User: A bacterial thioredoxin-dependent peroxiredoxin presents a loop-rich site where methionine and tyrosine lie among lysines and arginines. How can a 72-residue helical minibinder cover the greasy groups while accommodating the charges?

Target: MTFLLPLFDIIQTDGAMIQIGDRIPEILGIDQDGNEVKRDDYRGRKIALYFYPKDNTSGCTAQACSLRDSHSTLRAAGYEIIGVSRDSAKSHRNFREKYELPFPLIVDEEVRLNELFGVWVEKSMYGRKYMGTERTTFLTDKEGVVTRIIRGKEVKTKDHADQILNG

Starting binder: DSEEIEKDLEEAMDYLVQRFGGATDENVEEEIEKVFKSLKKYFGEKYPGVKEELSKIFDAMYEFIVEMRMNQ

Expert: Initially, binder M13, M61 and F64 cover a patch formed by target M125, Y126, R128 and Y130, while binder D14, E63 and E67 pair with target R128, K123 and R86, respectively. All structures and changes in binding are computed predictions, unconfirmed by measurement.

User: What do the binder mutations E6H+K40L+Y62T+E67H do?

Expert: Predicted affinity is about unchanged, so the starting design stays. H6 sits more firmly against target Y126, but T62 loses target K54, and H67 trades a salt bridge with target R86 for contact with target Y130. Gains and losses may cancel.

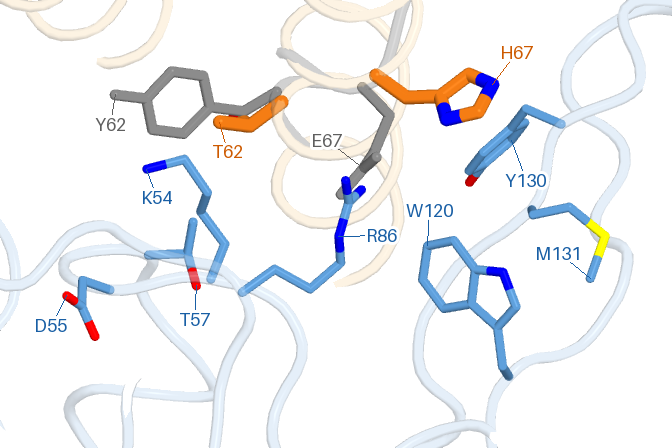
E67H and Y62T near target K54, T57, R86 and Y130, with old side chains gray, new ones orange and target residues blue. Throughout, dashed lines are the polar contacts of just the one model drawn; the description keeps to bonds found in a majority of the models.

User: What about M13S+V66E+E67D?

Expert: Predicted affinity falls, and the candidate cannot be placed reliably. Serine probably covers less of target M125, Y126 and R128 than methionine does, and the shorter D67 may struggle to reach target R86.

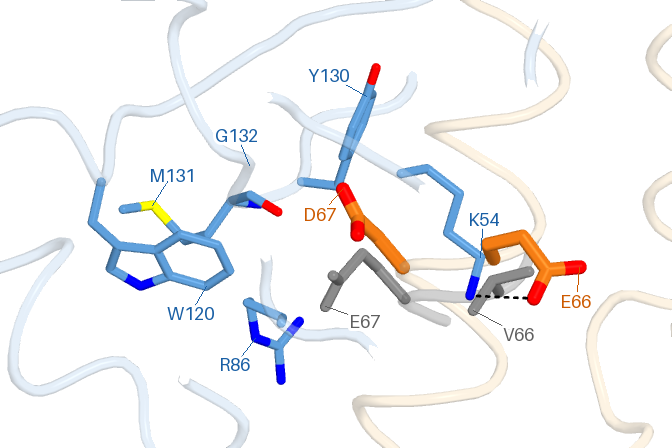
E67D and V66E with target K54, R86 and Y130.

User: And Y62F+V66A?

Expert: Predicted affinity rises sharply, making this the best design so far. F62 still rests on target K54 and T57, and A66 on that same lysine, which gains a salt bridge to binder E29. Removing a hydroxyl and trimming valine may give the lysine room, though neither mutation can be credited alone.

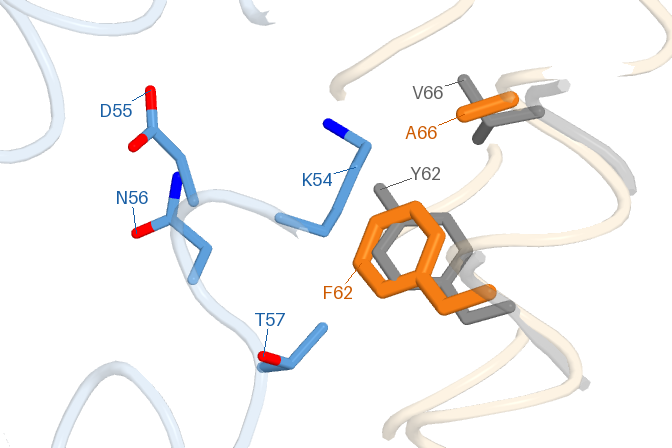
Y62F and V66A beside target K54 and T57.

User: Building on that, what does M13Y+E67V+M70E give?

Expert: The modelled interaction gets weaker. E70 takes over the salt bridge to target R86 that V67 cannot make. Y13 touches target Y126 instead of R128, and binder D14 also loses that arginine, so weaker anchoring of the first helix may contribute.

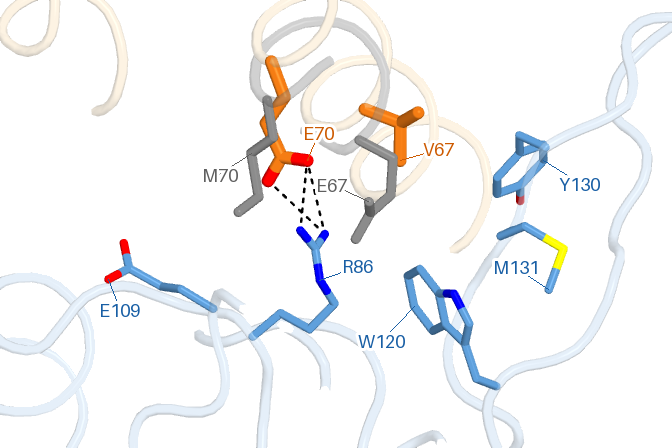
E67V and M70E near target R86, E109 and Y130.

User: How does F62Y+F64I+M70Q fare?

Expert: Predicted affinity is far lower, with no dependable binding arrangement. The hydroxyl returns at binder position 62, the ring lying against target R128 and Y130 disappears, and a polar amide replaces the methionine beside target R86. Any of these could matter.

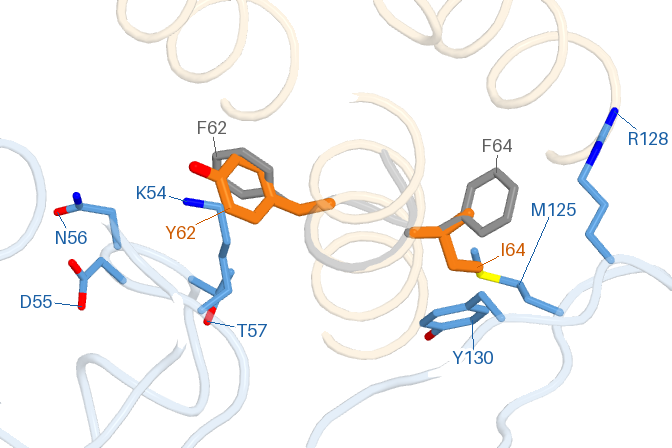
F64I and F62Y laid onto the earlier pose, near target K54, T57, R128 and Y130.

User: What happens with M13R+E29K+A60R?

Expert: The modelled interface deteriorates, and the binder docks differently. Both new arginines lose their predecessors' contact with target M125, and K29 gives up the salt bridge to target K54. Added positive charge plausibly suits this basic surface poorly.

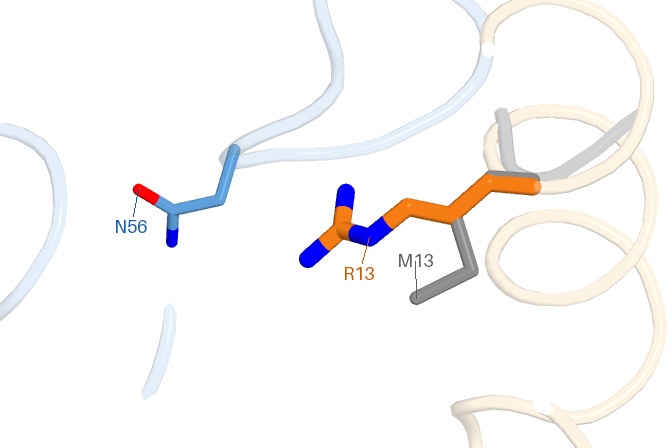
M13R near target N56, with the old binder laid onto the new pose.

User: And D14Q+E26P+E33F+E63N?

Expert: Predicted affinity decreases steeply, leaving the placement uncertain. Four acids vanish, including the partners of target R128 and K123. Binder E63 also hydrogen-bonds to target Y130 and the backbone of target T133, a network that the shorter, neutral asparagine is unlikely to sustain.

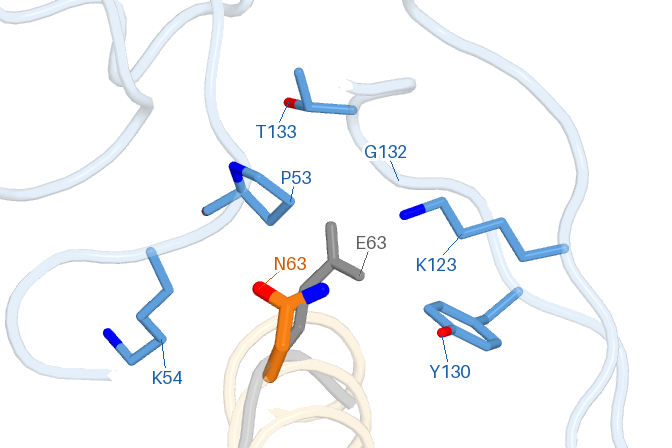
E63N with target P53, K123, Y130 and T133.

User: What follows from D59S+A60R+E67F+M70K?

Expert: The modelled interaction gets much weaker. The binder adopts another pose in which none of the four new residues holds the target. Lost are binder D59's hydrogen bonds to the backbone of target S58 and G59, and binder E67's bridge to target R86, suggesting that these acids help position the helix.

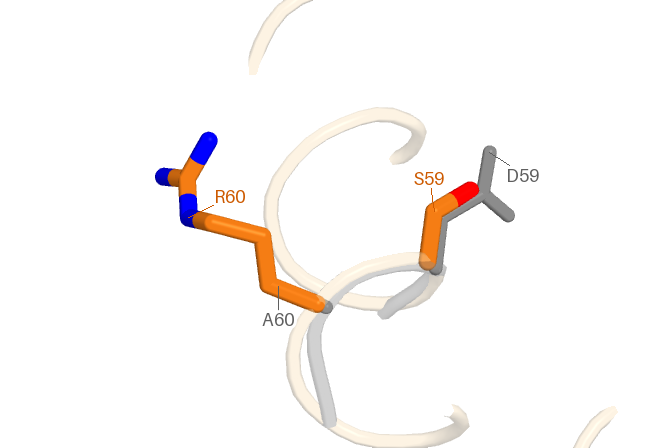
D59S and A60R, with the old binder laid onto the new pose and no target residue close enough to draw.

User: How about S38K+I57T+E67D?

Expert: Predicted affinity is lower, and the pose shifts. Neither K38 nor T57 makes lasting contact. D67 pairs with target K123, whereas glutamate reaches target R86 and Y130, so length may matter as well as charge.

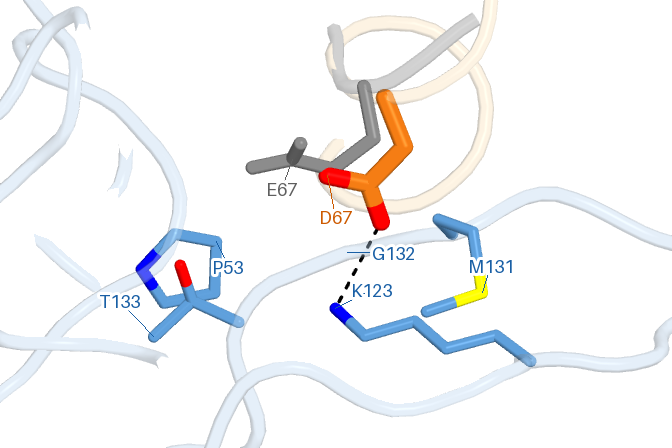
E67D near target P53, K123 and T133, with the old binder laid onto the new pose.

User: What does M13F+G21E+E31N do?

Expert: The modelled interface improves, and this candidate becomes the best design so far. In a shifted pose, F13 spans target M125, Y126 and R128, while E21 replaces binder D14 as that arginine's partner. N31 makes no consistent contact. A broad nonpolar ring with an acid nearby seems to match this patch.

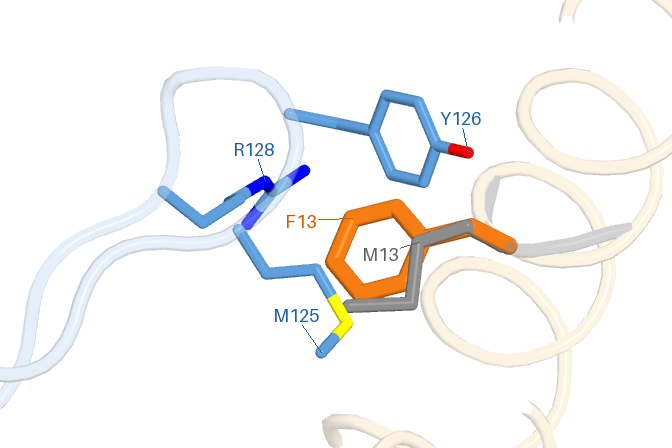
M13F against target M125, Y126 and R128, with the old binder laid onto the new pose.

User: From there, what about D1G+E10K?

Expert: Predicted affinity holds roughly level, and neither mutation is kept. Binder position 1 does not engage the target. Position 10 leans on target Y126 with either charge, perhaps through the hydrocarbon stem that both side chains share.

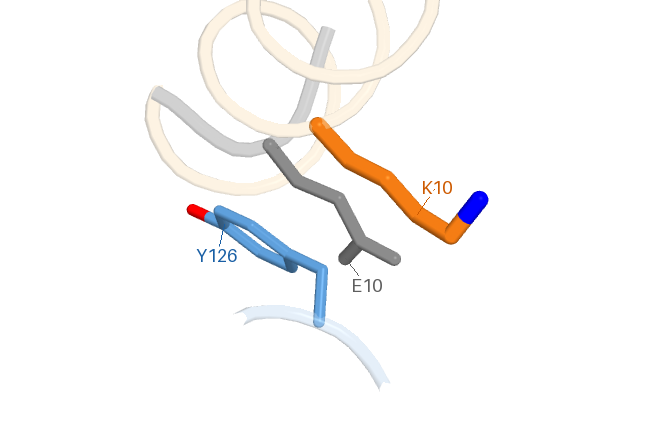
E10K beside target Y126.

User: And E10M+E21Y+F64Y+A66Y?

Expert: Predicted affinity decreases as the binder shifts. Y66 adds a hydrogen bond to the backbone of target R86, and binder D14 recovers the bridge to target R128 that Y21 loses. However, Y64 drops phenylalanine's contacts with target K123, S124 and M125, which may outweigh the gains.

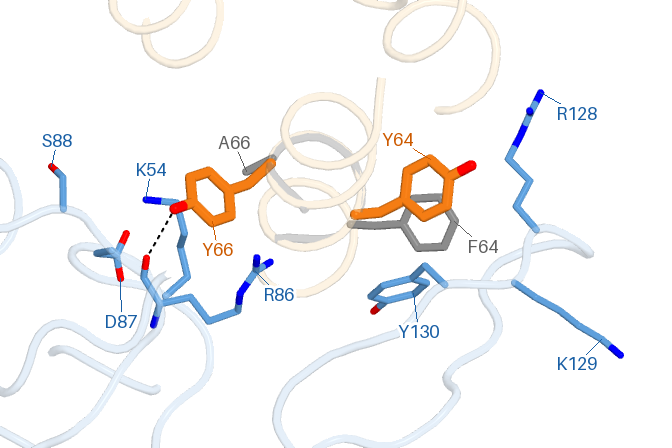
F64Y and A66Y near target K54, R86, R128 and Y130, with the old binder laid onto the new pose.

User: What comes of E10K+E11N+E52K+M70L?

Expert: Predicted affinity increases, and all four mutations carry forward. The contacts do not readily explain why. K10 stays on target Y126, L70 stays on target K54 and R86, N11 has no regular partner, and K52 loses a bridge to target K158. Binder E67 does gain contact with target K123.

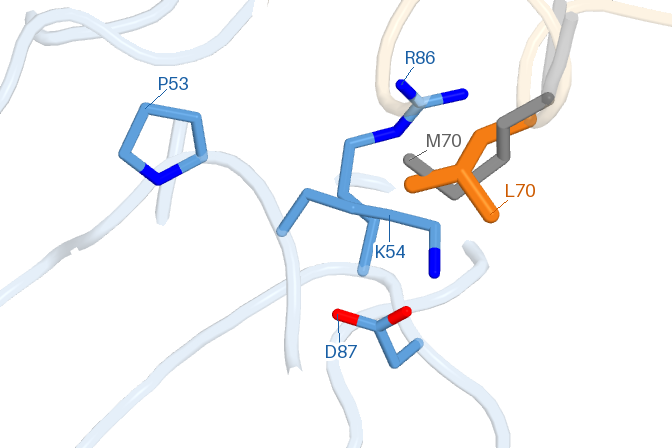
M70L near target K54 and R86.

User: How does L9V+E29I+E63M+A66T compare?

Expert: Predicted affinity falls sharply, and no trustworthy pose emerges. Nonpolar I29 and M63 cannot form the glutamates' salt bridges to target K54 and R135, a likely cost. T66 may also crowd that lysine.

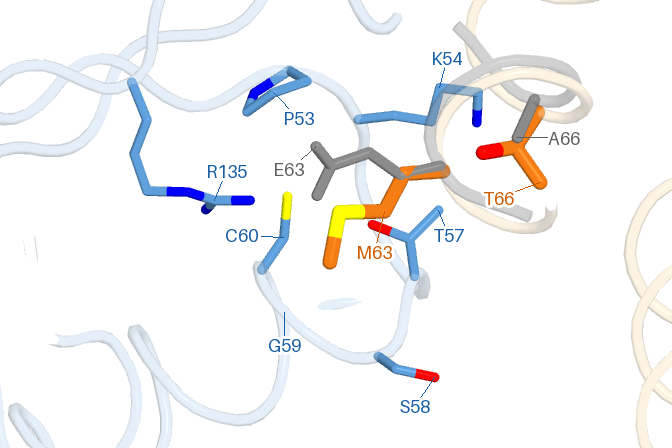
E63M and A66T laid onto the earlier pose, near target P53, K54, T57 and R135.

User: What about D1G+E33K+S38K?

Expert: The modelled interaction is about as strong as before, so the best design so far stands. G1 and K38 have no steady partners on the target. K33 approaches target K98, but the like charges appear tolerated, perhaps because water screens them.

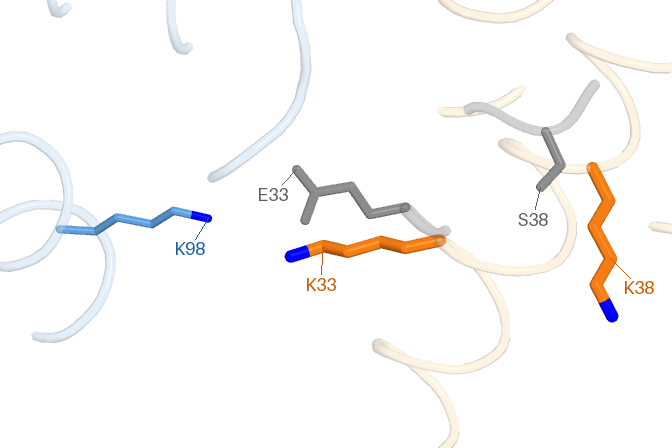
E33K and S38K with target K98.

User: And K10E+I57T+F62Y+L70M?

Expert: The modelled interface deteriorates. The mutated positions largely keep their contacts, with Y62 on target T57 and M70 additionally reaching target D87. Elsewhere, binder F64 loses a backbone hydrogen bond to target Y130, and binder E6 and E67 lose packing against target Y126 and K123. Which mutation is responsible is unclear.

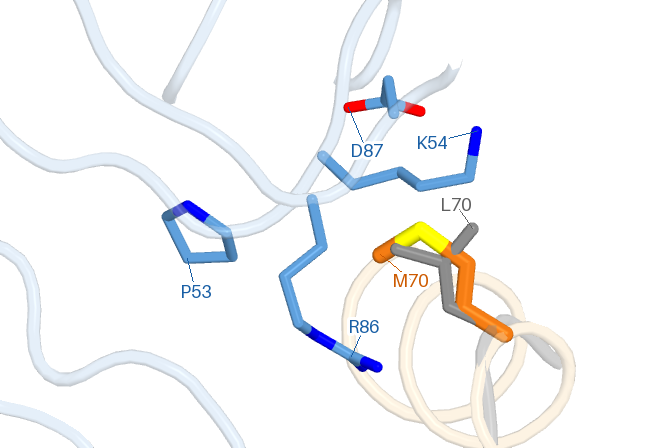
L70M near target K54, R86 and D87.

User: Which design is best overall?

Expert: It carries Y62F+V66A, M13F+G21E+E31N and E10K+E11N+E52K+M70L. Its predicted affinity is far higher than the starting binder's, and its interface is modelled with confidence.

Final binder: DSEEIEKDLKNAFDYLVQRFEGATDENVEENIEKVFKSLKKYFGEKYPGVKKELSKIFDAMFEFIAEMRLNQ

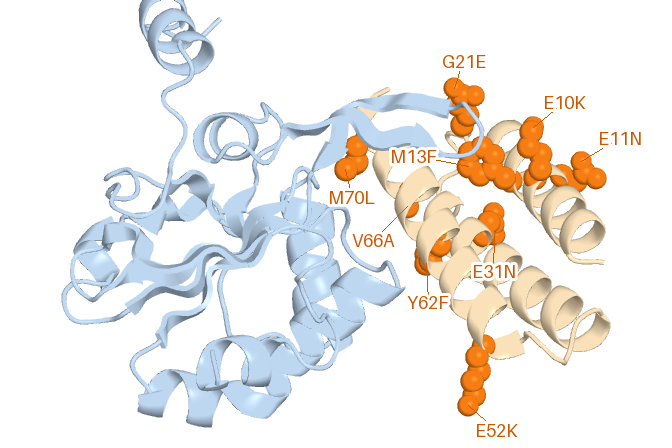
The final complex, with the target pale blue, the binder pale orange and side chains that differ from the start as orange spheres.

User: So what does this target want from a binder?

Expert: The predictions favor a nonpolar core flanked by acids, although grouped mutations make each preference an inference. Binder F13, M61 and F64 cover the target stretch from K123 to Y130, and binder F62 rests on target T57. Candidates with phenylalanine at 13, 62 and 64 fare better than those with tyrosine. Beside target K54, the favored binder residues are a small alanine at 66 and leucine at 70.

Binder glutamates 21, 29, 63 and 67 pair with target R128, K54, R135 and K123, respectively, while binder D59 hydrogen-bonds to target S58. Lysine appears tolerated at binder positions 10, 33 and 52. The predictions argue against removing the acid at binder position 63, shortening it at 67, enlarging 66, or placing arginine at 13 or 60, where nonpolar side chains meet target M125.